# Replacements in an antibody Fv modelled against an acyl carrier protein

Target, an acyl carrier protein from Actinomycetes: MTDVYQQLVEILTTRFETEPDEIGPDVTFEELDLDSLFMVELALVLQKEFNVKIADEDATPRTTIGALAGVIEASLSRAA

Starting Fv (VH and VL, each numbered sequentially): VH: DVQLKQSGPGLVQPSQSLSITCTVSGFSLSSKSVHWVRQSPGKGLEWLGVIWSGGGTRYNAAFISRLTISKDNSKSQVFFKMNSLQANDTGIYYCGRLIGGGEPYYWGQGTSVTVSS VL: DIQMTQTTSSLSASLGDRVTISCRASQDIYNALNWYQQKPDGTVKLLIYYTSNLQSGVPSRFSGSGSGTDYSLTISNLEQEDIATYFCQQYFKYPRTFGGGTKLEIK

Predicted structure:
């Protein structure tokens, strides 16, 4: 979780220009004023970077940043 | 250079409101967040709240019913208003950045607030 | 909320000494930990961010380490200007929370 979460934070801050102070595991993307279109783009980047599949229902504006990292971690564990 | 300068009254009567203005320079409020923290003898440093770059706020649950943080990006000002002050609200109130990297910075100089009867 | 604990509230040391200040989190904070210095005049500045990164303009005699729930700030070769209170602060999640502080005095 820690390594994946930190990589997710790095992607958000460097590629999507999200203010680092506004990121946290209990923060939702909609709280950051990020919409469904953003989530589609983010999911595509994350699937490529981690070589995983992310279901649409797991990457919505209501999803917390921590929960999204957890989805990725679970997918990486199954592929191992 | 990043600077945060505070203004506001230092002596407040019980049940009155506290208003502090934090004027920032060296960064844009439209891109960066500003936090409020107080220091008191009984409770040390307490985080009170934050205003995010887009105007969203998060508050300490103990203060949410009486605290409002707002800003004017064009004036580089963040406004802190807390209602219904009591004696245990006596302390030093700071505005500041709570994130590292970039240029060196200090918190605001602090506003000493005394709530007397 | 994440509780941050600095069990040592006051510490005395001599010029030139090496001191270590401890900070413990009530849960894993994944290295999202800052250290601040508050001088006697009340001025506060950031020293260390993300556990071990030295903020620009901070002397290299300051260093940070730790992981999980246990973190520390080390000051080597103490100087007179290091008289201050030192606070840890987690930024893993909201609300942000601080340790109780460790006041450093030079005897």
């Amino acid at each position: 979780m820690t390594d994946v979460y930190q990589q997710l934070v790095e992607i958000l801050t460097t590629r999507f220009e999200t203010e680092p102070d506004e990121i946290g595991p209990d923060v939702t993307f909609e709280e950051l004023d990020l919409d469904s279109l953003f989530m589609v783009e983010l999911a595509l980047v994350l699937q490529k970077e981690f070589n995983v599949k992310i279901a649409d229902e797991d990457a919505t504006p209501r999803t917390t940043i921590g929960a999204l990292a957890g989805v990725i971690e679970a997918s990486l564990s199954r592929a191992a | 250079d990043v600077q945060l300068k505070q203004s506001g009254p230092g002596l407040v009567q019980p049940s009155q409101s506290l208003s502090i203005t934090c004027t920032v320079s060296g960064f844009s409020l439209s891109s960066k967040s500003v936090h409020w923290v107080r220091q008191s003898p009984g409770k040390g440093l307490e985080w009170l709240g934050v205003i995010w770059s887009g105007g969203g706020t998060r508050y300490n649950a103990a203060f949410i019913s009486r605290l409002t943080i707002s800003k004017d990006n064009s004036k580089s000002q963040v406004f802190f208003k807390m209602n219904s002050l009591q004696a245990n609200d006596t302390g030093i109130y700071y505005c500041g950045r709570l994130i590292g990297g970039g240029e060196p910075y200090y918190w605001g100089q602090g506003t000493s607030v005394t709530v007397s009867s | 909320d994440i509780q941050m604990t600095q069990t040592t509230s006051s510490l005395s040391a001599s010029l030139g000494d090496r001191v270590t200040i401890s900070c413990r989190a009530s849960q894993d904070i994944y290295n999202a930990l800052n250290w601040y210095q508050q001088k006697p005049d009340g001025t506060v500045k950031l020293l260390i961010y993300y556990t071990s990164n030295l903020q620009s303009g901070v002397p290299s005699r300051f260093s940070g380490s730790g992981s999980g729930t246990d973190y520390s700030l080390t000051i080597s070769n103490l100087e007179q200007e290091d008289i201050a209170t030192y606070f840890c602060q987690q930024y893993f999640k909201y609300p942000r929370t601080f340790g109780g502080g460790t006041k450093l005095e030079i005897k």

All structures and outcomes reported here were predicted by a structural model and remain unverified by experiment.

## 1. VL F92L + VL Y94L

With VL F92L + VL Y94L, predicted binding deteriorated relative to the starting design, the first incumbent. In CDR-L3, F92 had packed against target Y5 and P25, and Y94 had hydrogen-bonded to the target D21 backbone. The variant could not be placed reliably, so its contacts were unknown. Leucine may have been a poor substitute for a ring at either position.

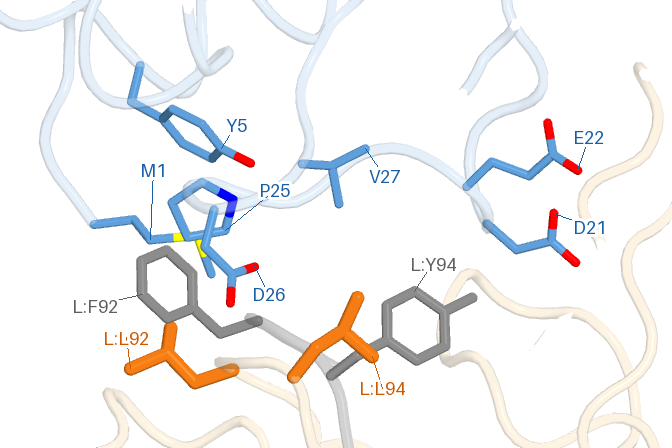
VL F92L + VL Y94L near target Y5, D21 and P25, with old side chains in gray, new ones in orange and target residues in blue. The close-ups each come from a single predicted structure, whose polar contacts are dashed; the description keeps to bonds found in a majority of the models.

## 2. VH S53K + VH G101K

If tested, VH S53K + VH G101K would be expected to come out ahead of the incumbent. In CDR-H2, S53 had hydrogen-bonded to target E22. The longer, positive K53 formed a salt bridge with that glutamate and reached the target E17 backbone. At target E19, hydrogen bonds from VH S33 replaced a salt bridge from VH K32. Position 101 in CDR-H3 made no stable contact before or after, although its added charge may have suited this acidic surface. Both lysines were carried forward.

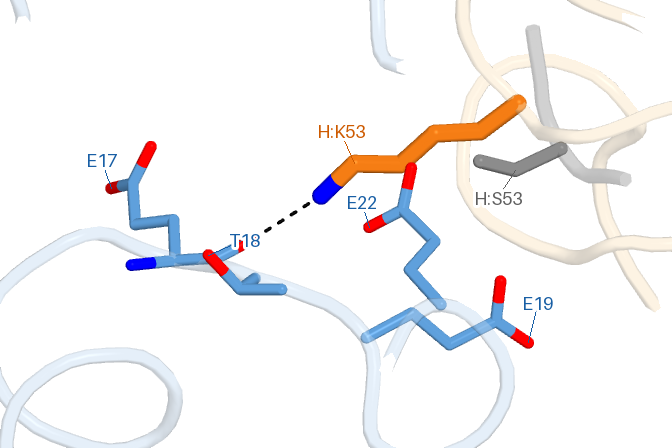
VH S53K with target E17, T18, E19 and E22.

## 3. VL A32Y + VL Y94F

VL A32Y + VL Y94F was predicted to make the Fv bind better. In CDR-L1, A32 had made no lasting contact, whereas Y32 reached Y5 on a target helix. F94 gave up the hydrogen bond to the target D21 backbone but kept packing on target V27 and added E22. The salt bridge to target D21 passed from VL R96 to VH R97, and VH I99 gained contacts with target P20 and D21. Broader packing plausibly outweighed the lost hydroxyl, and both replacements entered the incumbent.

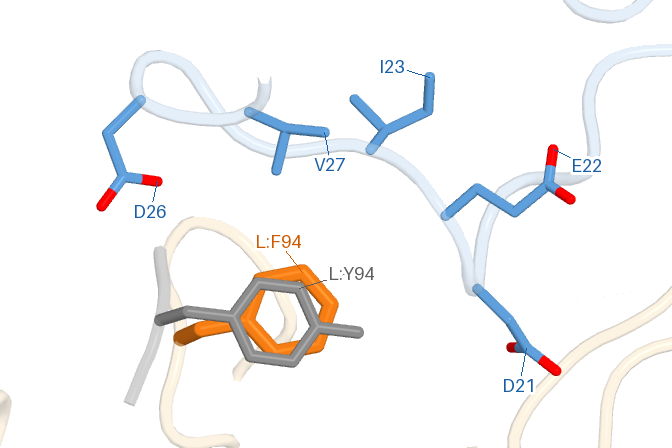
VL Y94F with target D21, E22, I23, D26 and V27.

## 4. VH R97F + VL F92N

For VH R97F + VL F92N, the prediction was a large reduction in binding. R97 in CDR-H3 had formed salt bridges with target E19 and D21, which the uncharged F97 could not replace. The small, polar N92 only grazed target G24 and P25, where phenylalanine had packed on Y5 and P25. Either loss could have caused the decline, and the incumbent was kept.

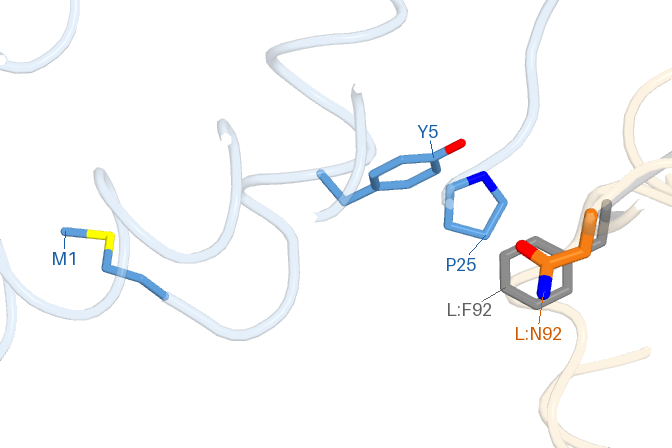
VL F92N with target M1, Y5 and P25.

## 5. VH S31P + VL R96Y

With VH S31P + VL R96Y, modelled binding deteriorated relative to the incumbent. Position 31 in CDR-H1 lay at the fringe of target E19 as either residue. R96 in CDR-L3 had hydrogen-bonded to the backbone of target D21 and I23, whereas Y96 merely brushed V27. The pose shifted, and VH R58 lost its salt bridge to target D26. The arginine at VL 96 may therefore have helped to position the Fv. Neither replacement was retained.

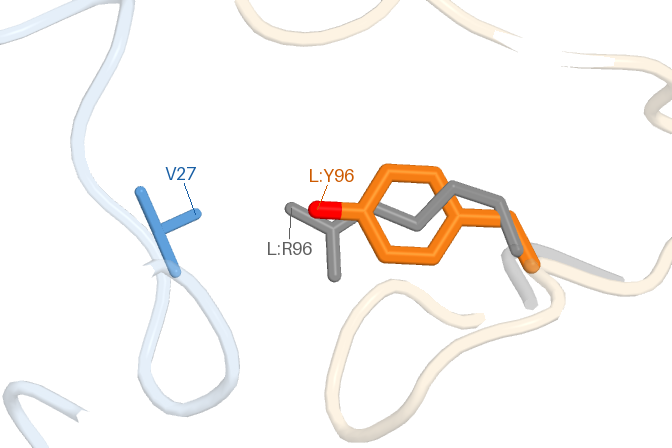
VL R96Y with target V27, the old binder superposed on the new pose.

## 6. VH R58N + VL Y32M

VH R58N + VL Y32M would be expected to fall far behind the incumbent if tested. R58 in CDR-H2 had formed salt bridges with target D26 and E31 and bonded to the D26 backbone, while Y32 had rested against target Y5. No dependable pose emerged. Asparagine lacks the reach and charge of arginine, and methionine the flat face of tyrosine, but their effects could not be separated. The variant was set aside.

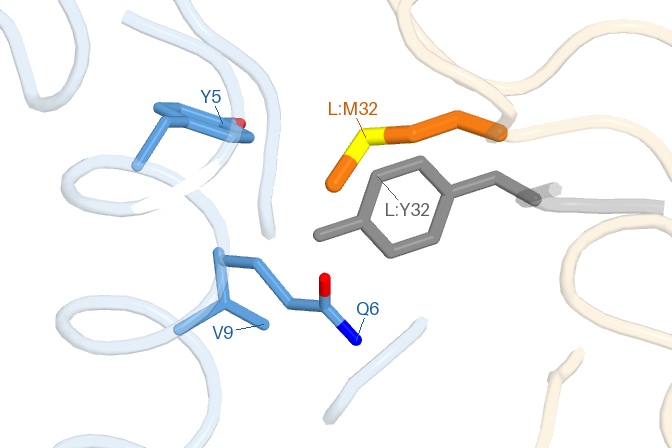
VL Y32M with target Y5, Q6 and V9.

## 7. VH L98F + VH I99L

VH L98F + VH I99L was predicted to leave binding about the same. Within CDR-H3, position 98 scarcely touched target D21 as either residue. L99 packed on target P20 and D21 as isoleucine had, though without the backbone hydrogen bond to D21. Contacts elsewhere were both gained and lost. This part of the loop appeared to tolerate conservative hydrophobic exchanges, and the incumbent stood.

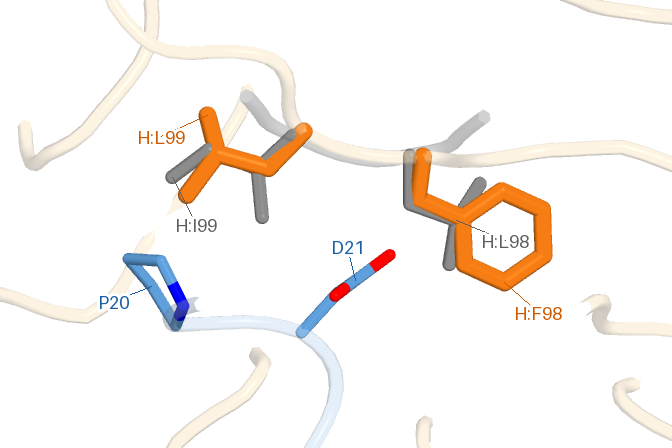
VH L98F + VH I99L with target P20 and D21.

## 8. VH S33L + VL F92R

For VH S33L + VL F92R, the model indicated reduced binding. In CDR-H1, S33 had hydrogen-bonded to target D21, whereas L33 could only pack against D21 and E22, placing a nonpolar group beside carboxylates. R92 kept contact with target Y5 but not P25, and the salt bridge from VH R97 to target D21 disappeared. Extra positive charge apparently did not compensate, and the variant was dropped.

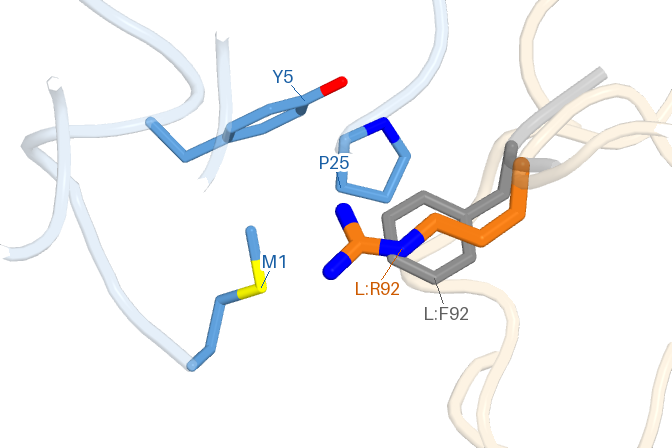
VL F92R with target M1, Y5 and P25.

## 9. VH K53S + VL Y32A

With VH K53S + VL Y32A, predicted binding deteriorated sharply relative to the incumbent. Both replacements restored starting residues. S53 regained its hydrogen bonds to target E22 but lost the lysine's reach to the E17 backbone, and A32 no longer met target Y5. This suggested that at least one of K53 and Y32 had contributed to the earlier gains, and both were kept.

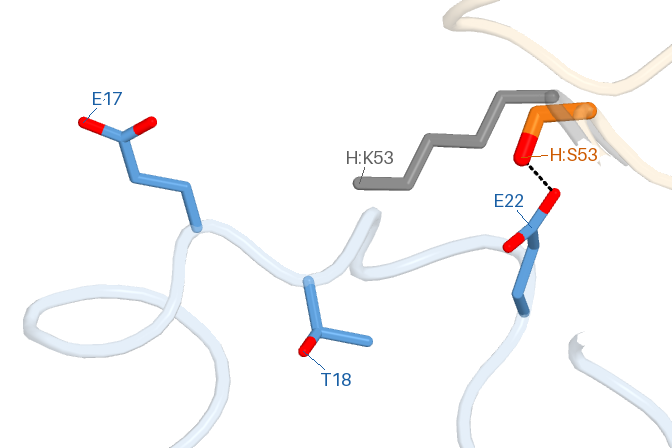
VH K53S with target E17, T18 and E22.

## 10. VH R97T + VL F94I

If tested, VH R97T + VL F94I would be expected to trail the incumbent. T97 lost the salt bridges to target E19 and D21, although VH K53 picked up E19. The branched I94 only skimmed target D26 and V27, where the ring had packed on E22 and V27. Hydrogen bonds from VL Y30 and VL Y50 to target Q6 also lapsed. Lost charge and looser packing were both plausible causes, and the incumbent remained.

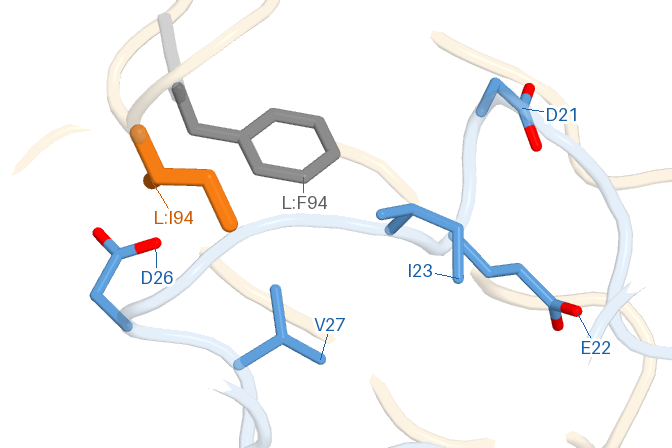
VL F94I with target D21, E22, I23, D26 and V27.

## 11. VH R58L + VL F94L

VH R58L + VL F94L was predicted to make the Fv bind far worse. It removed the arginine paired with target D26 and E31, together with the ring lying on target E22 and V27. As in variants 1 and 6, which also carried L94 or lacked R58, the model found no convincing pose. Either replacement might have been responsible, and neither was adopted.

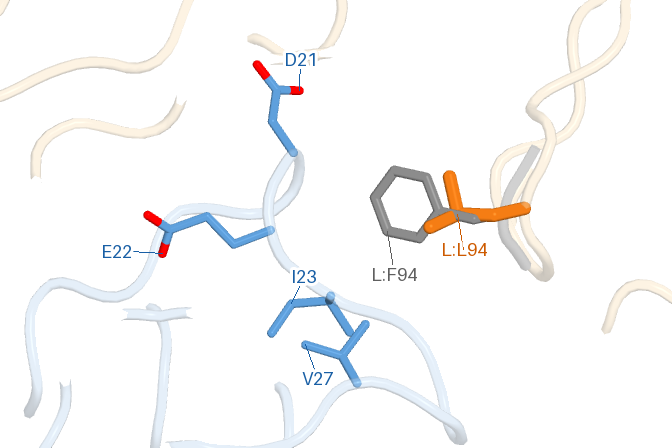
VL F94L with target D21, E22, I23 and V27, the variant superposed on the earlier design's pose.

## 12. VL Y32G + VL F94S

For VL Y32G + VL F94S, the computed result was a large loss of binding. Y32 had packed on target Y5, and F94 on target E22 and V27. Neither small residue held a contact, and the Fv adopted a different pose. The rings may jointly have kept VL seated on this face of the target. The incumbent was unchanged.

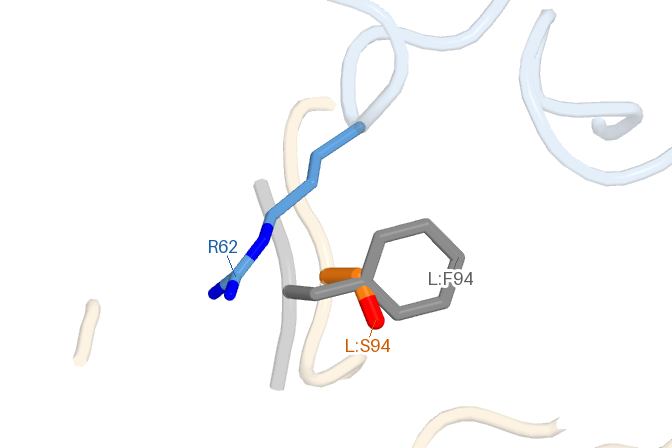
VL F94S with target R62, the old binder superposed on the new pose.

## 13. VH K53P + VL Y32Q

With VH K53P + VL Y32Q, modelled binding deteriorated markedly relative to the incumbent. Proline, which cannot donate a hydrogen bond, lost the link to the target E17 backbone and hardly reached E22. Q32 exchanged packing on target Y5 for a hydrogen bond to Q6, while VL Y30 and VL Y50 lost theirs to that residue. The new polar contact thus seemed only to displace existing ones. The variant was not kept.

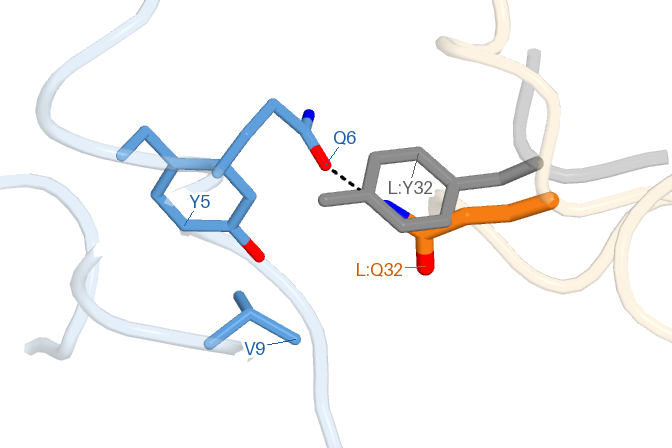
VL Y32Q with target Y5, Q6 and V9.

## 14. VH W52F + VL F92Y

VH W52F + VL F92Y would be expected to outperform the incumbent if tested. In CDR-H2, the smaller F52 still packed on target E22, V27 and E31 but released L32. Its neighbour VH K53 left the target E17 backbone and hydrogen-bonded to target E22 and the L32 backbone, perhaps using the freed space. Y92 packed on target Y5 and P25 as phenylalanine had, so the contacts showed no role for its hydroxyl. Both replacements were carried forward, their separate contributions unresolved.

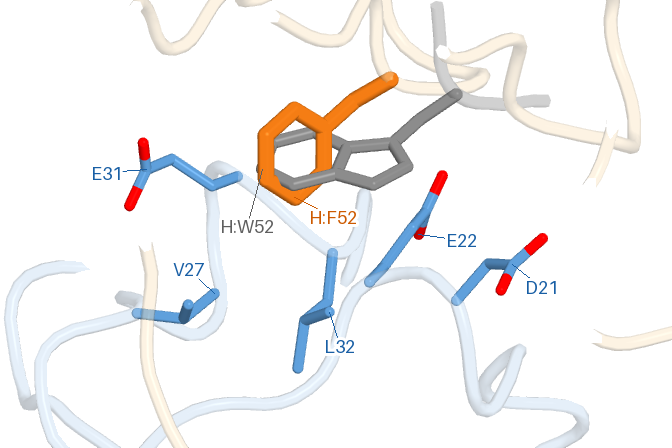
VH W52F with target D21, E22, V27, E31 and L32.

## 15. VH S33Y + VH R58K

VH S33Y + VH R58K was predicted to make the Fv bind far worse. S33 had hydrogen-bonded to target E19 and packed on E22. The bulkier Y33 touched both and also bonded to D21, but VH I99 lost its packing on target P20. K58 retained the salt bridge to target E31 but not to D26. Crowding at position 33 or loss of the broad guanidinium group may have been responsible, though the contacts did not explain so large a decline. The incumbent was retained.

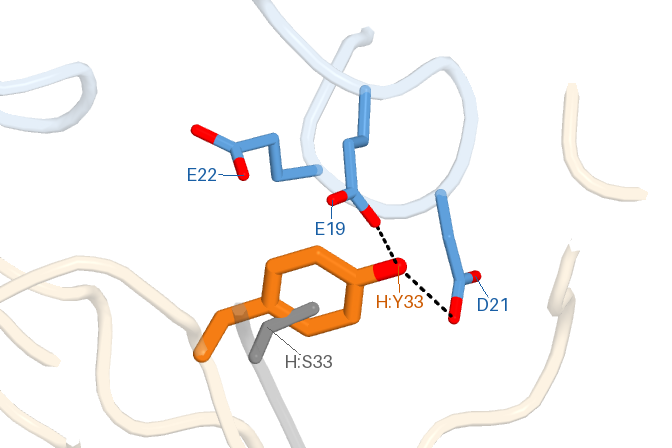
VH S33Y with target E19, D21 and E22.

## 16. VH G54A + VL R96E

For VH G54A + VL R96E, the prediction was weaker binding. A54 in CDR-H2 packed on target D33, which glycine had only approached. E96 lost the hydrogen bonds to the backbone of target D21 and I23, and introduced a negative charge near an acidic stretch, the likelier cause of the decline. VH S33 also lost its bonds to target E19, and VH K53 its salt bridge to target E22. Neither replacement was carried forward.

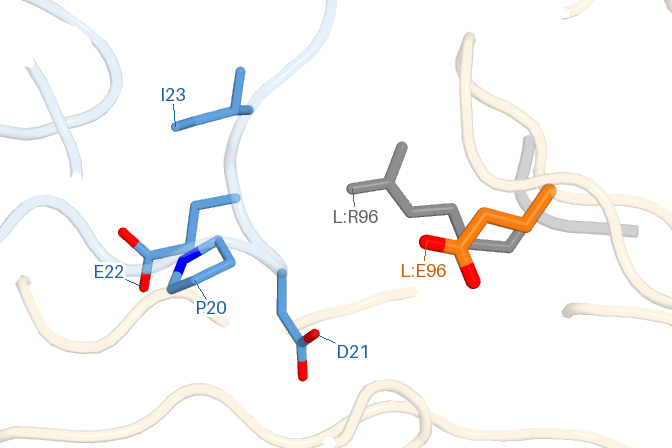
VL R96E with target P20, D21, E22 and I23.

## Final design and the preferences of the target

Variant 14 was the best overall, with a confidently modelled interface and far better predicted binding than the start. It carried VH W52F + S53K + G101K and VL A32Y + F92Y + Y94F.

Final sequence: VH: DVQLKQSGPGLVQPSQSLSITCTVSGFSLSSKSVHWVRQSPGKGLEWLGVIFKGGGTRYNAAFISRLTISKDNSKSQVFFKMNSLQANDTGIYYCGRLIGKGEPYYWGQGTSVTVSS VL: DIQMTQTTSSLSASLGDRVTISCRASQDIYNYLNWYQQKPDGTVKLLIYYTSNLQSGVPSRFSGSGSGTDYSLTISNLEQEDIATYFCQQYYKFPRTFGGGTKLEIK

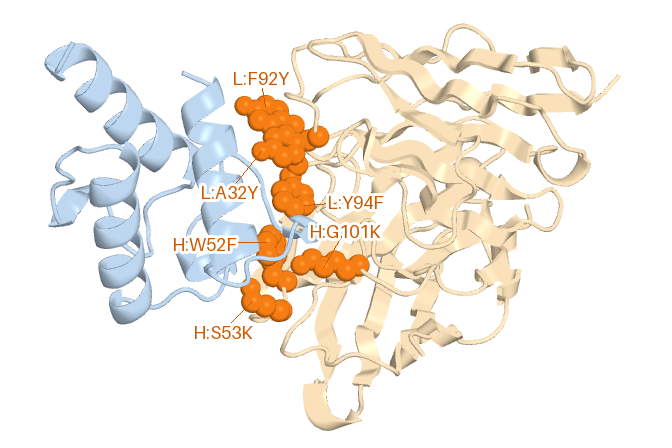
The whole final complex, with the target in pale blue, the binder in pale orange and side chains differing from the start as orange spheres.

Because replacements were made in pairs, preferences at single positions remained inferences. Along the acidic stretch of the target, the predictions favored long, positive side chains: VH R97 at target E19, VH K53 at E22, VH R58 at D26 and E31, and VL R96 at the backbone of D21 and I23. A small, polar residue appeared to suit VH 33 beside target E19, and isoleucine or leucine served at VH 99 against target P20 and D21.

Around these, the predictions favored aromatic rings: tyrosine at VL 32 against target Y5, Q6, V9 and I23, tyrosine or phenylalanine at VL 92 against Y5 and P25, and phenylalanine at VL 94 and VH 52 against E22 and V27. They disfavored non-aromatic residues at VL 32, 92 and 94, bulk at VH 33, serine or proline at VH 53, and every replacement tried for the interface arginines, including lysine at VH 58 and charge reversal at VL 96.